Side-chain replacements in a minibinder against the molybdopterin synthase sulfur carrier subunit

The surface covered by the binder ran across several strands of the target and out along its C-terminal tail, with aromatic and aliphatic side chains on the strands and acidic ones in and beside the adjoining loops. The target was the molybdopterin synthase sulfur carrier subunit from Pezizomycotina, and the binder was a 94-residue minibinder. All structures were computed, and every change in binding described here is a prediction rather than a measurement.

Target sequence: MSTFQIHYFASASTYTGRNTESLPAPLPLSSLFDTLEAKYPGIKEKVLSSCSISLGDEYVDLVSDGEKSGNEGLLIQGGDEVAIIPPVSSG

Starting binder sequence: SPAALAAKATKKRRLIRMLKKIFKKDLNRAIAQMRGENPEEAEEEEVGEDEEISLEELEARVKQLSGEPYLEFKSNFDHIKVLEAELAALEAQQ

Co-folded model of the target and the binder:
Amino acid sequence: MSTFQIHYFASASTYTGRNTESLPAPLPLSSLFDTLEAKYPGIKEKVLSSCSISLGDEYVDLVSDGEKSGNEGLLIQGGDEVAIIPPVSSG
Amino acid sequence: SPAALAAKATKKRRLIRMLKKIFKKDLNRAIAQMRGENPEEAEEEEVGEDEEISLEELEARVKQLSGEPYLEFKSNFDHIKVLEAELAALEAQQ
Repeated sequence: MSTFQIHYFASASTYTGRNTESLPAPLPLSSLFDTLEAKYPGIKEKVLSSCSISLGDEYVDLVSDGEKSGNEGLLIQGGDEVAIIPPVSSG
Repeated sequence: SPAALAAKATKKRRLIRMLKKIFKKDLNRAIAQMRGENPEEAEEEEVGEDEEISLEELEARVKQLSGEPYLEFKSNFDHIKVLEAELAALEAQQ
């Protein structure tokens, strides 16, 4: 099974305890948040609810558990790079 | 394969360029908020679409923050720096 790389920024990195990891591919983008929740319990509510997602060189604006933007049929392929980019809260 | 390596380098380069643009926009907003300046005007300070954003410039701006905002932006900056190093290694493999 191939893999893709996921990169965690800011609070996502803190919550997961890592900056990057490999995950099994292919994976529907709509399933990404549930996959992360299974691996990191609570991440959907604590981190992913307000983060932005990058798939390759395309910015994907997901606001919560990915349902609002997740049904575009996007599939994360082996060798792809995904970034979890929480917005910086008012600072 | 050589084609796979080239494609991986191209994807990583484009990702880094996008991350730097997002990071700079958010960073300028955070600095303006800390200083009591107009954060929307600071965000509108755009570089050209093809302009390279240096890590040195970003680092200098990160150091203008303090407290928890500094820690968040420093973490993101360090991650981007690692990605740039990984890209350089891929490009060296040709």

On helix 1 of the starting binder, K11, K12 and R14 formed salt bridges with target D80, E81 and D57, respectively, while M18, L19 and I22 covered target F9, Y59 and I85. On helix 4, F73 rested against target V88, and N76, H79 and L83 lay along the target segment from H7 to A10. Each variant was made from the best design so far and compared with it.

The replacement L15F, in helix 1, was predicted to be advantageous. Leucine had only grazed the target, whereas phenylalanine packed against target H7, G56, E81, V82 and A83. The larger ring probably filled space over the strands that leucine had left open. Although binder L19 lost its contact with target I85, F15 was carried forward.

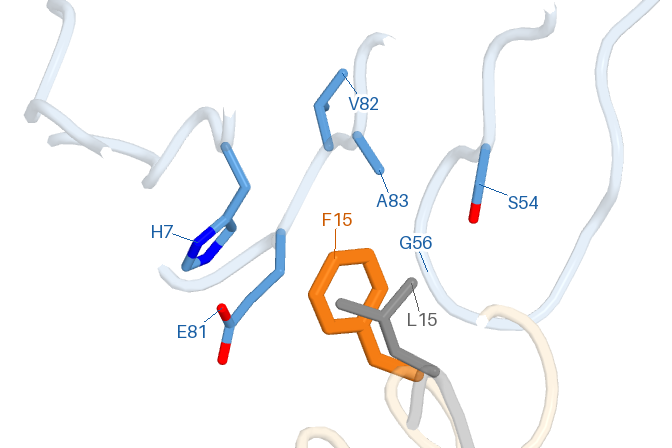
L15F beside target H7, G56, E81, V82 and A83, with the old side chain in gray, the new one in orange and target residues in blue. In every panel, a dashed line is a polar contact in that particular model; the discussion ignores those that don't recur across predictions.

With F15D, the modelled interface deteriorated severely. The binder could no longer be placed on the target with confidence, so no new contacts could be assigned. Aspartate presumably gave up the ring's packing and brought a negative charge close to target E81. F15 was retained.

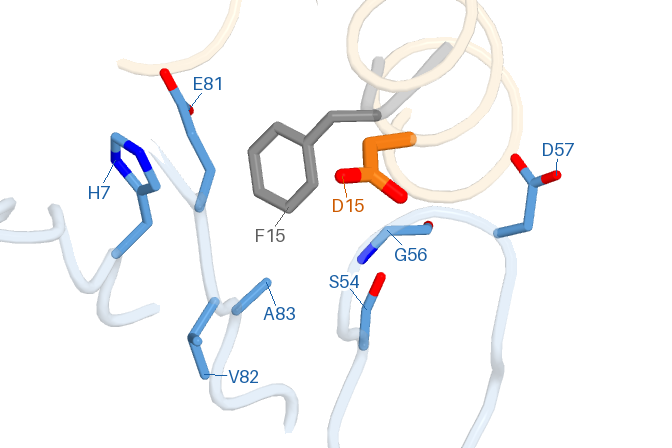
F15D with target H7, S54, G56, D57, E81, V82 and A83.

R14E in helix 1 and F73R in helix 4 were together predicted to be tolerated, with little net change. Glutamate still lay against target D57, but like charges replaced the salt bridge. R73 kept the contact with target V88 and added a hydrogen bond to the backbone of S89, while binder M18 gained target S54. The effects may have cancelled, or both may have been small. Neither replacement was kept.

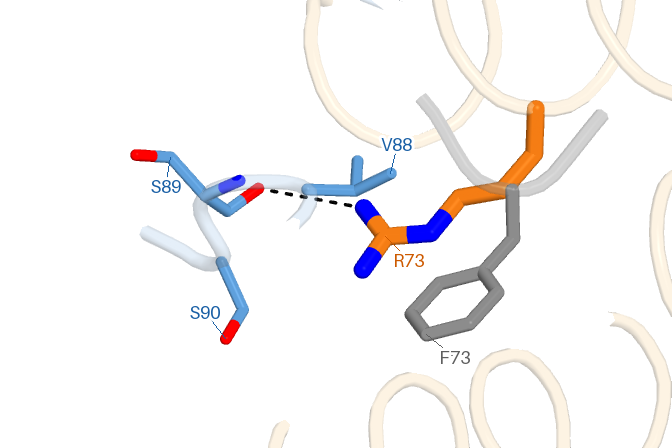
F73R with target V88, S89 and S90.

The variant combining Q33M in helix 1 with E72L in helix 4 was expected to be a stronger binder. Position 33 only brushed the target's tail before and after. L72 stayed against target V88, a plausible nonpolar partner, but lacked the glutamate's hydrogen bond to the S89 backbone. Elsewhere, binder D26 gained hydrogen bonds to target S89 and the backbone of V88. Both replacements were carried forward, and their contributions could not be separated.

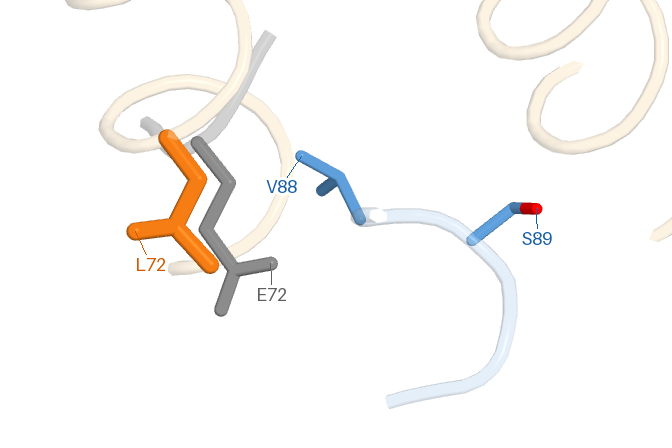
E72L with target V88 and S89.

M18A, in helix 1, left predicted binding about the same. Methionine had lain against target D57 and E58, and alanine reached only D57, which suggested that the long side chain contributed little. The best design so far kept M18.

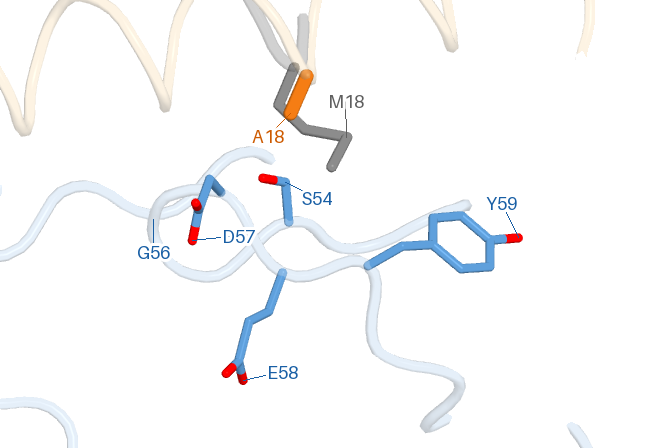
M18A with target S54, G56, D57, E58 and Y59.

A9I, also in helix 1, was predicted to be damaging and was discarded. Neither residue made a lasting contact with the target. Binder M18 gained target S54, and binder D26 lost its hydrogen bonds to target V88 and S89, but nothing at position 9 itself explained the result.

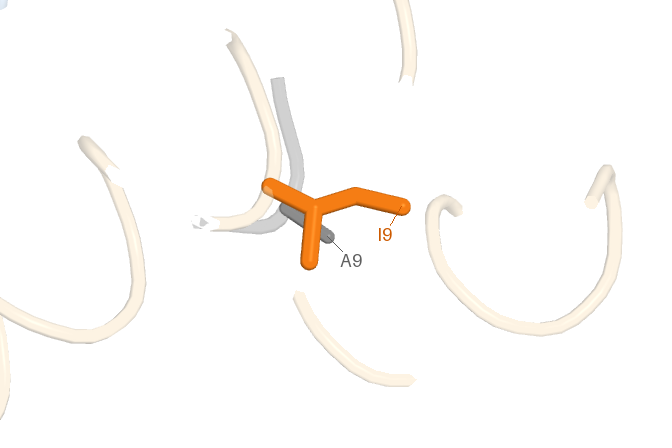
A9I, with no target residue near enough to be drawn.

The F15H variant was expected to be a much weaker binder. Histidine formed a hydrogen bond with target S54 and still met G56, E81 and V82, but no longer packed against H7 or A83. The hydrogen bonds from binder D26 to the tail also disappeared. Taken with F15D, this suggested that the site needed a large nonpolar ring more than a polar partner, and F15 stayed.

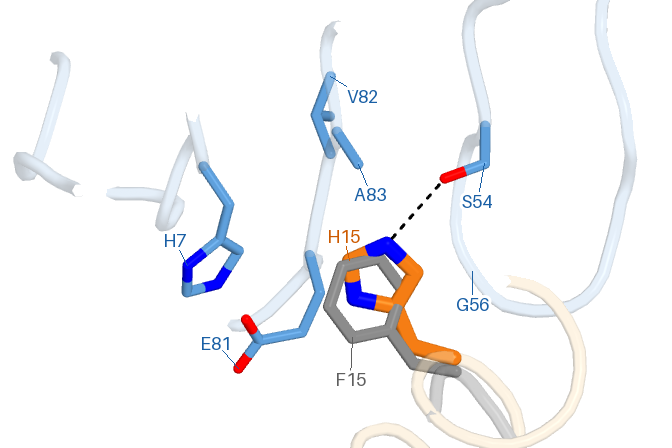
F15H with target H7, S54, G56, E81, V82 and A83.

When R14E was paired with D26H, both in helix 1, the modelled interface deteriorated. E14 scarcely reached target D57, where arginine had packed. H26 lay against target I85 in place of the aspartate's hydrogen bonds to V88 and S89, while binder M33 gained target S90. Since R14E had appeared in a tolerated pair, D26H was the likelier cause, although it was not tested alone. Both were dropped.

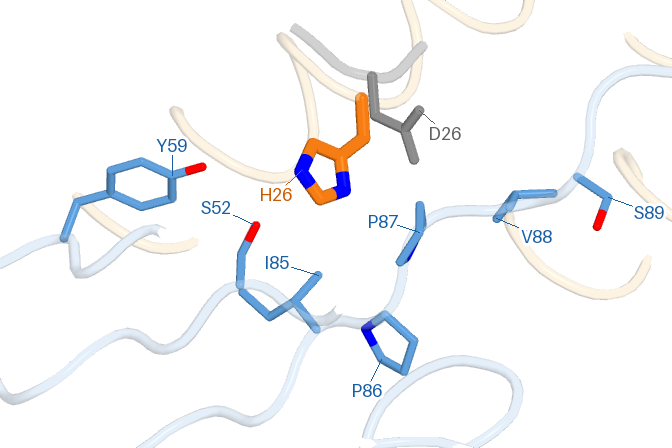
D26H with target S52, Y59 and the stretch from I85 to S89.

K12I, in helix 1, was predicted to weaken binding. Lysine had formed a salt bridge with target E81, which isoleucine hardly touched, and binder D26 again lost hydrogen bonds to the tail. A nonpolar side chain was probably a poor partner for this acidic residue, and K12 was retained.

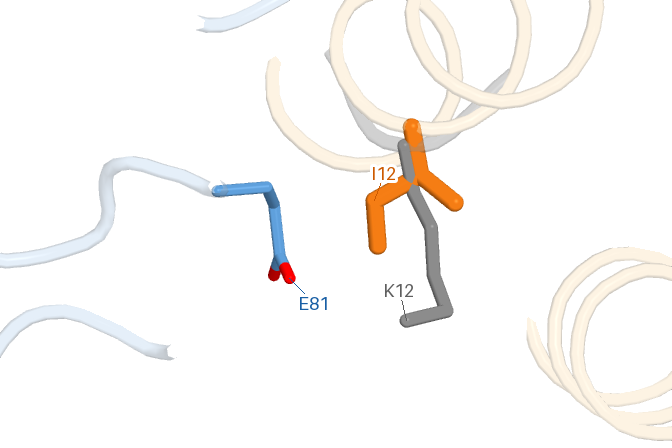
K12I with target E81.

The modelled interface improved with L19V in helix 1. Leucine had been packing against target F9 alone, whereas valine met both F9 and I85, and binder I22 gained target S52. The shorter, branched side chain may have let the helix settle better on the strands, one turn from the bulky F15. V19 joined the best design so far.

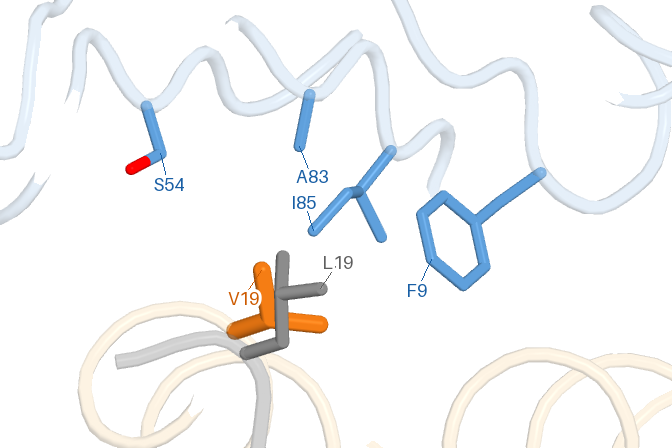
L19V with target F9, S54, A83 and I85.

V47E, in a binder loop, was predicted to be tolerated but brought no gain. Neither valine nor glutamate had a persistent contact with the target, consistent with a position outside the interface. It was not carried forward.

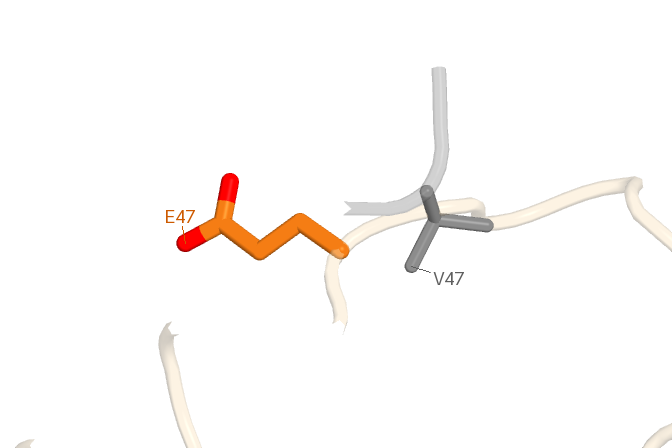
V47E, with no target residue near enough to be drawn.

D26N, in helix 1, was predicted to be damaging. Aspartate had packed against target P87 and V88 and formed hydrogen bonds with the V88 and S89 backbone and the S89 side chain. Asparagine made only glancing contact with I85 and P86. Because the two residues are nearly equal in size, the charged carboxylate, a better hydrogen-bond acceptor, was probably what held the tail. D26 was kept.

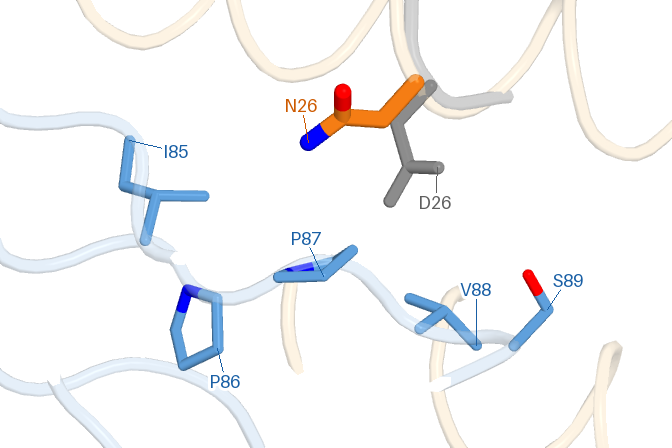
D26N with target I85, P86, P87, V88 and S89.

F73A, in helix 4, was expected to give a stronger binder and was carried forward. Alanine all but gave up the ring's contact with target V88, while binder L72 gained target A10. Binder I22 lost target S52, and binder D26 lost its hydrogen bonds to S89 but kept the bond to the V88 backbone. These contacts did not readily explain the gain, although removing the ring may have relieved crowding beside the tail.

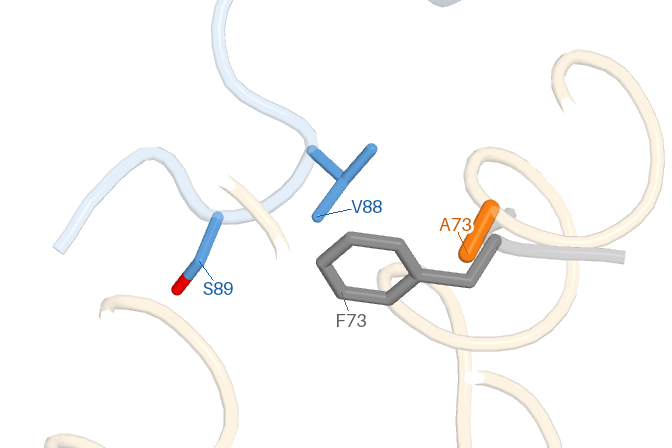
F73A with target V88 and S89.

With K11Y in helix 1, the modelled interface neither improved nor deteriorated. The salt bridge to target D80 gave way to packing against G56, D80 and E81, with hydrogen bonds to D80 and the E81 backbone. The two arrangements appeared to be of similar value, and K11 remained.

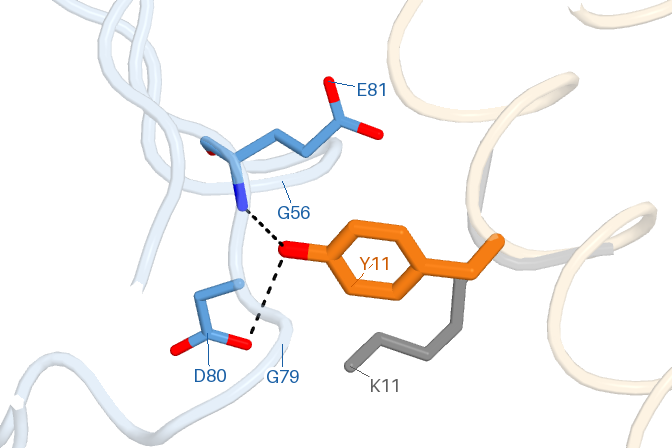
K11Y with target G56, G79, D80 and E81.

P69A, in helix 4, was predicted to be neutral and was not adopted. Proline had only skimmed target V88 and S89, and alanine likewise skimmed V88, so there was probably little to gain or lose.

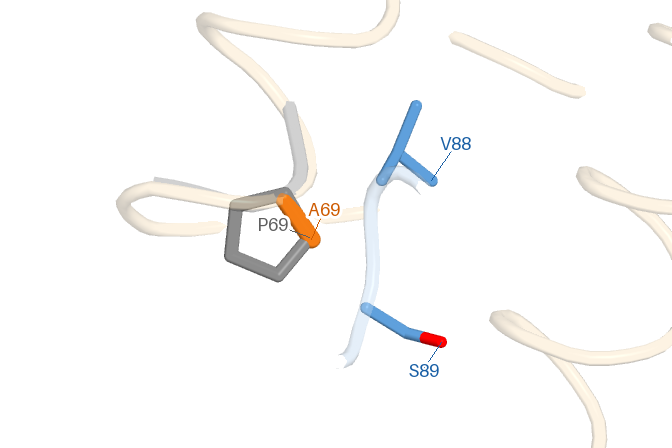
P69A with target V88 and S89.

The combination of M33F in helix 1 and H79Y in helix 4 was predicted to be tolerated, without benefit. F33 kept the contact with target G91 but lost S89. Y79 preserved the packing against target H7, F9 and N19 and the hydrogen bond to H7, but not the bond to the Y8 backbone. Binder K11 gained a hydrogen bond to the backbone of target G79, and binder D26 stopped packing against V88. Gains and losses may have balanced, and neither replacement was kept.

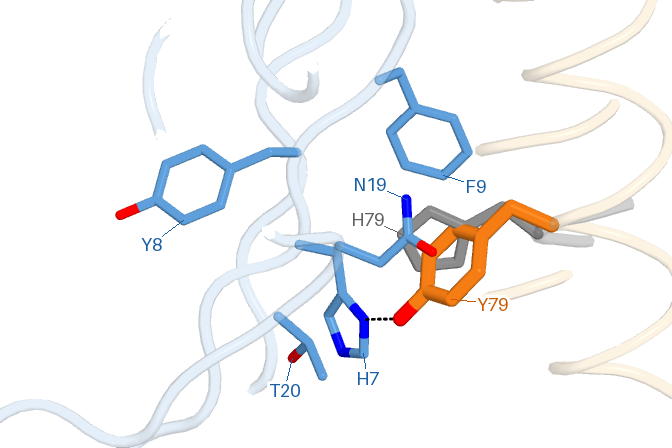
H79Y with target H7, Y8, F9, N19 and T20.

The best design overall carried L15F, L19V, Q33M, E72L and F73A. Its interface was modelled with confidence, and it was expected to be a much stronger binder than the starting design.

Final binder sequence: SPAALAAKATKKRRFIRMVKKIFKKDLNRAIAMMRGENPEEAEEEEVGEDEEISLEELEARVKQLSGEPYLLAKSNFDHIKVLEAELAALEAQQ

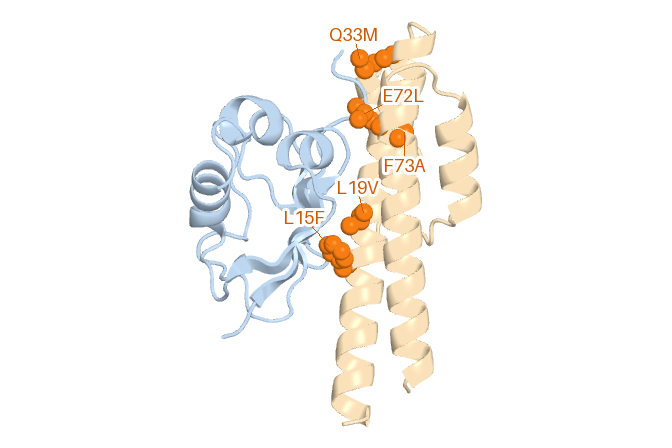
The final complex, with the target in pale blue, the binder in pale orange and side chains that differ from the start as orange spheres.

The predictions favored a nonpolar centre on binder helix 1, with phenylalanine at 15 over target H7, G56 and E81 to A83, and a compact valine at 19 against F9 and I85. On either side they favored lysine at 12 opposite target E81 and aspartate at 26 to engage the backbone of the tail. Near that tail, methionine at 33 and leucine at 72 were favored as a pair, and alanine was preferred to phenylalanine at 73. Binder I22, N76 and H79 also carried contacts, although none was varied alone, while positions 11, 18, 47 and 69 accepted the alternatives tried. The predictions argued most strongly against aspartate or histidine at 15, and also against removing the charge at 12 or 26 or placing isoleucine at 9.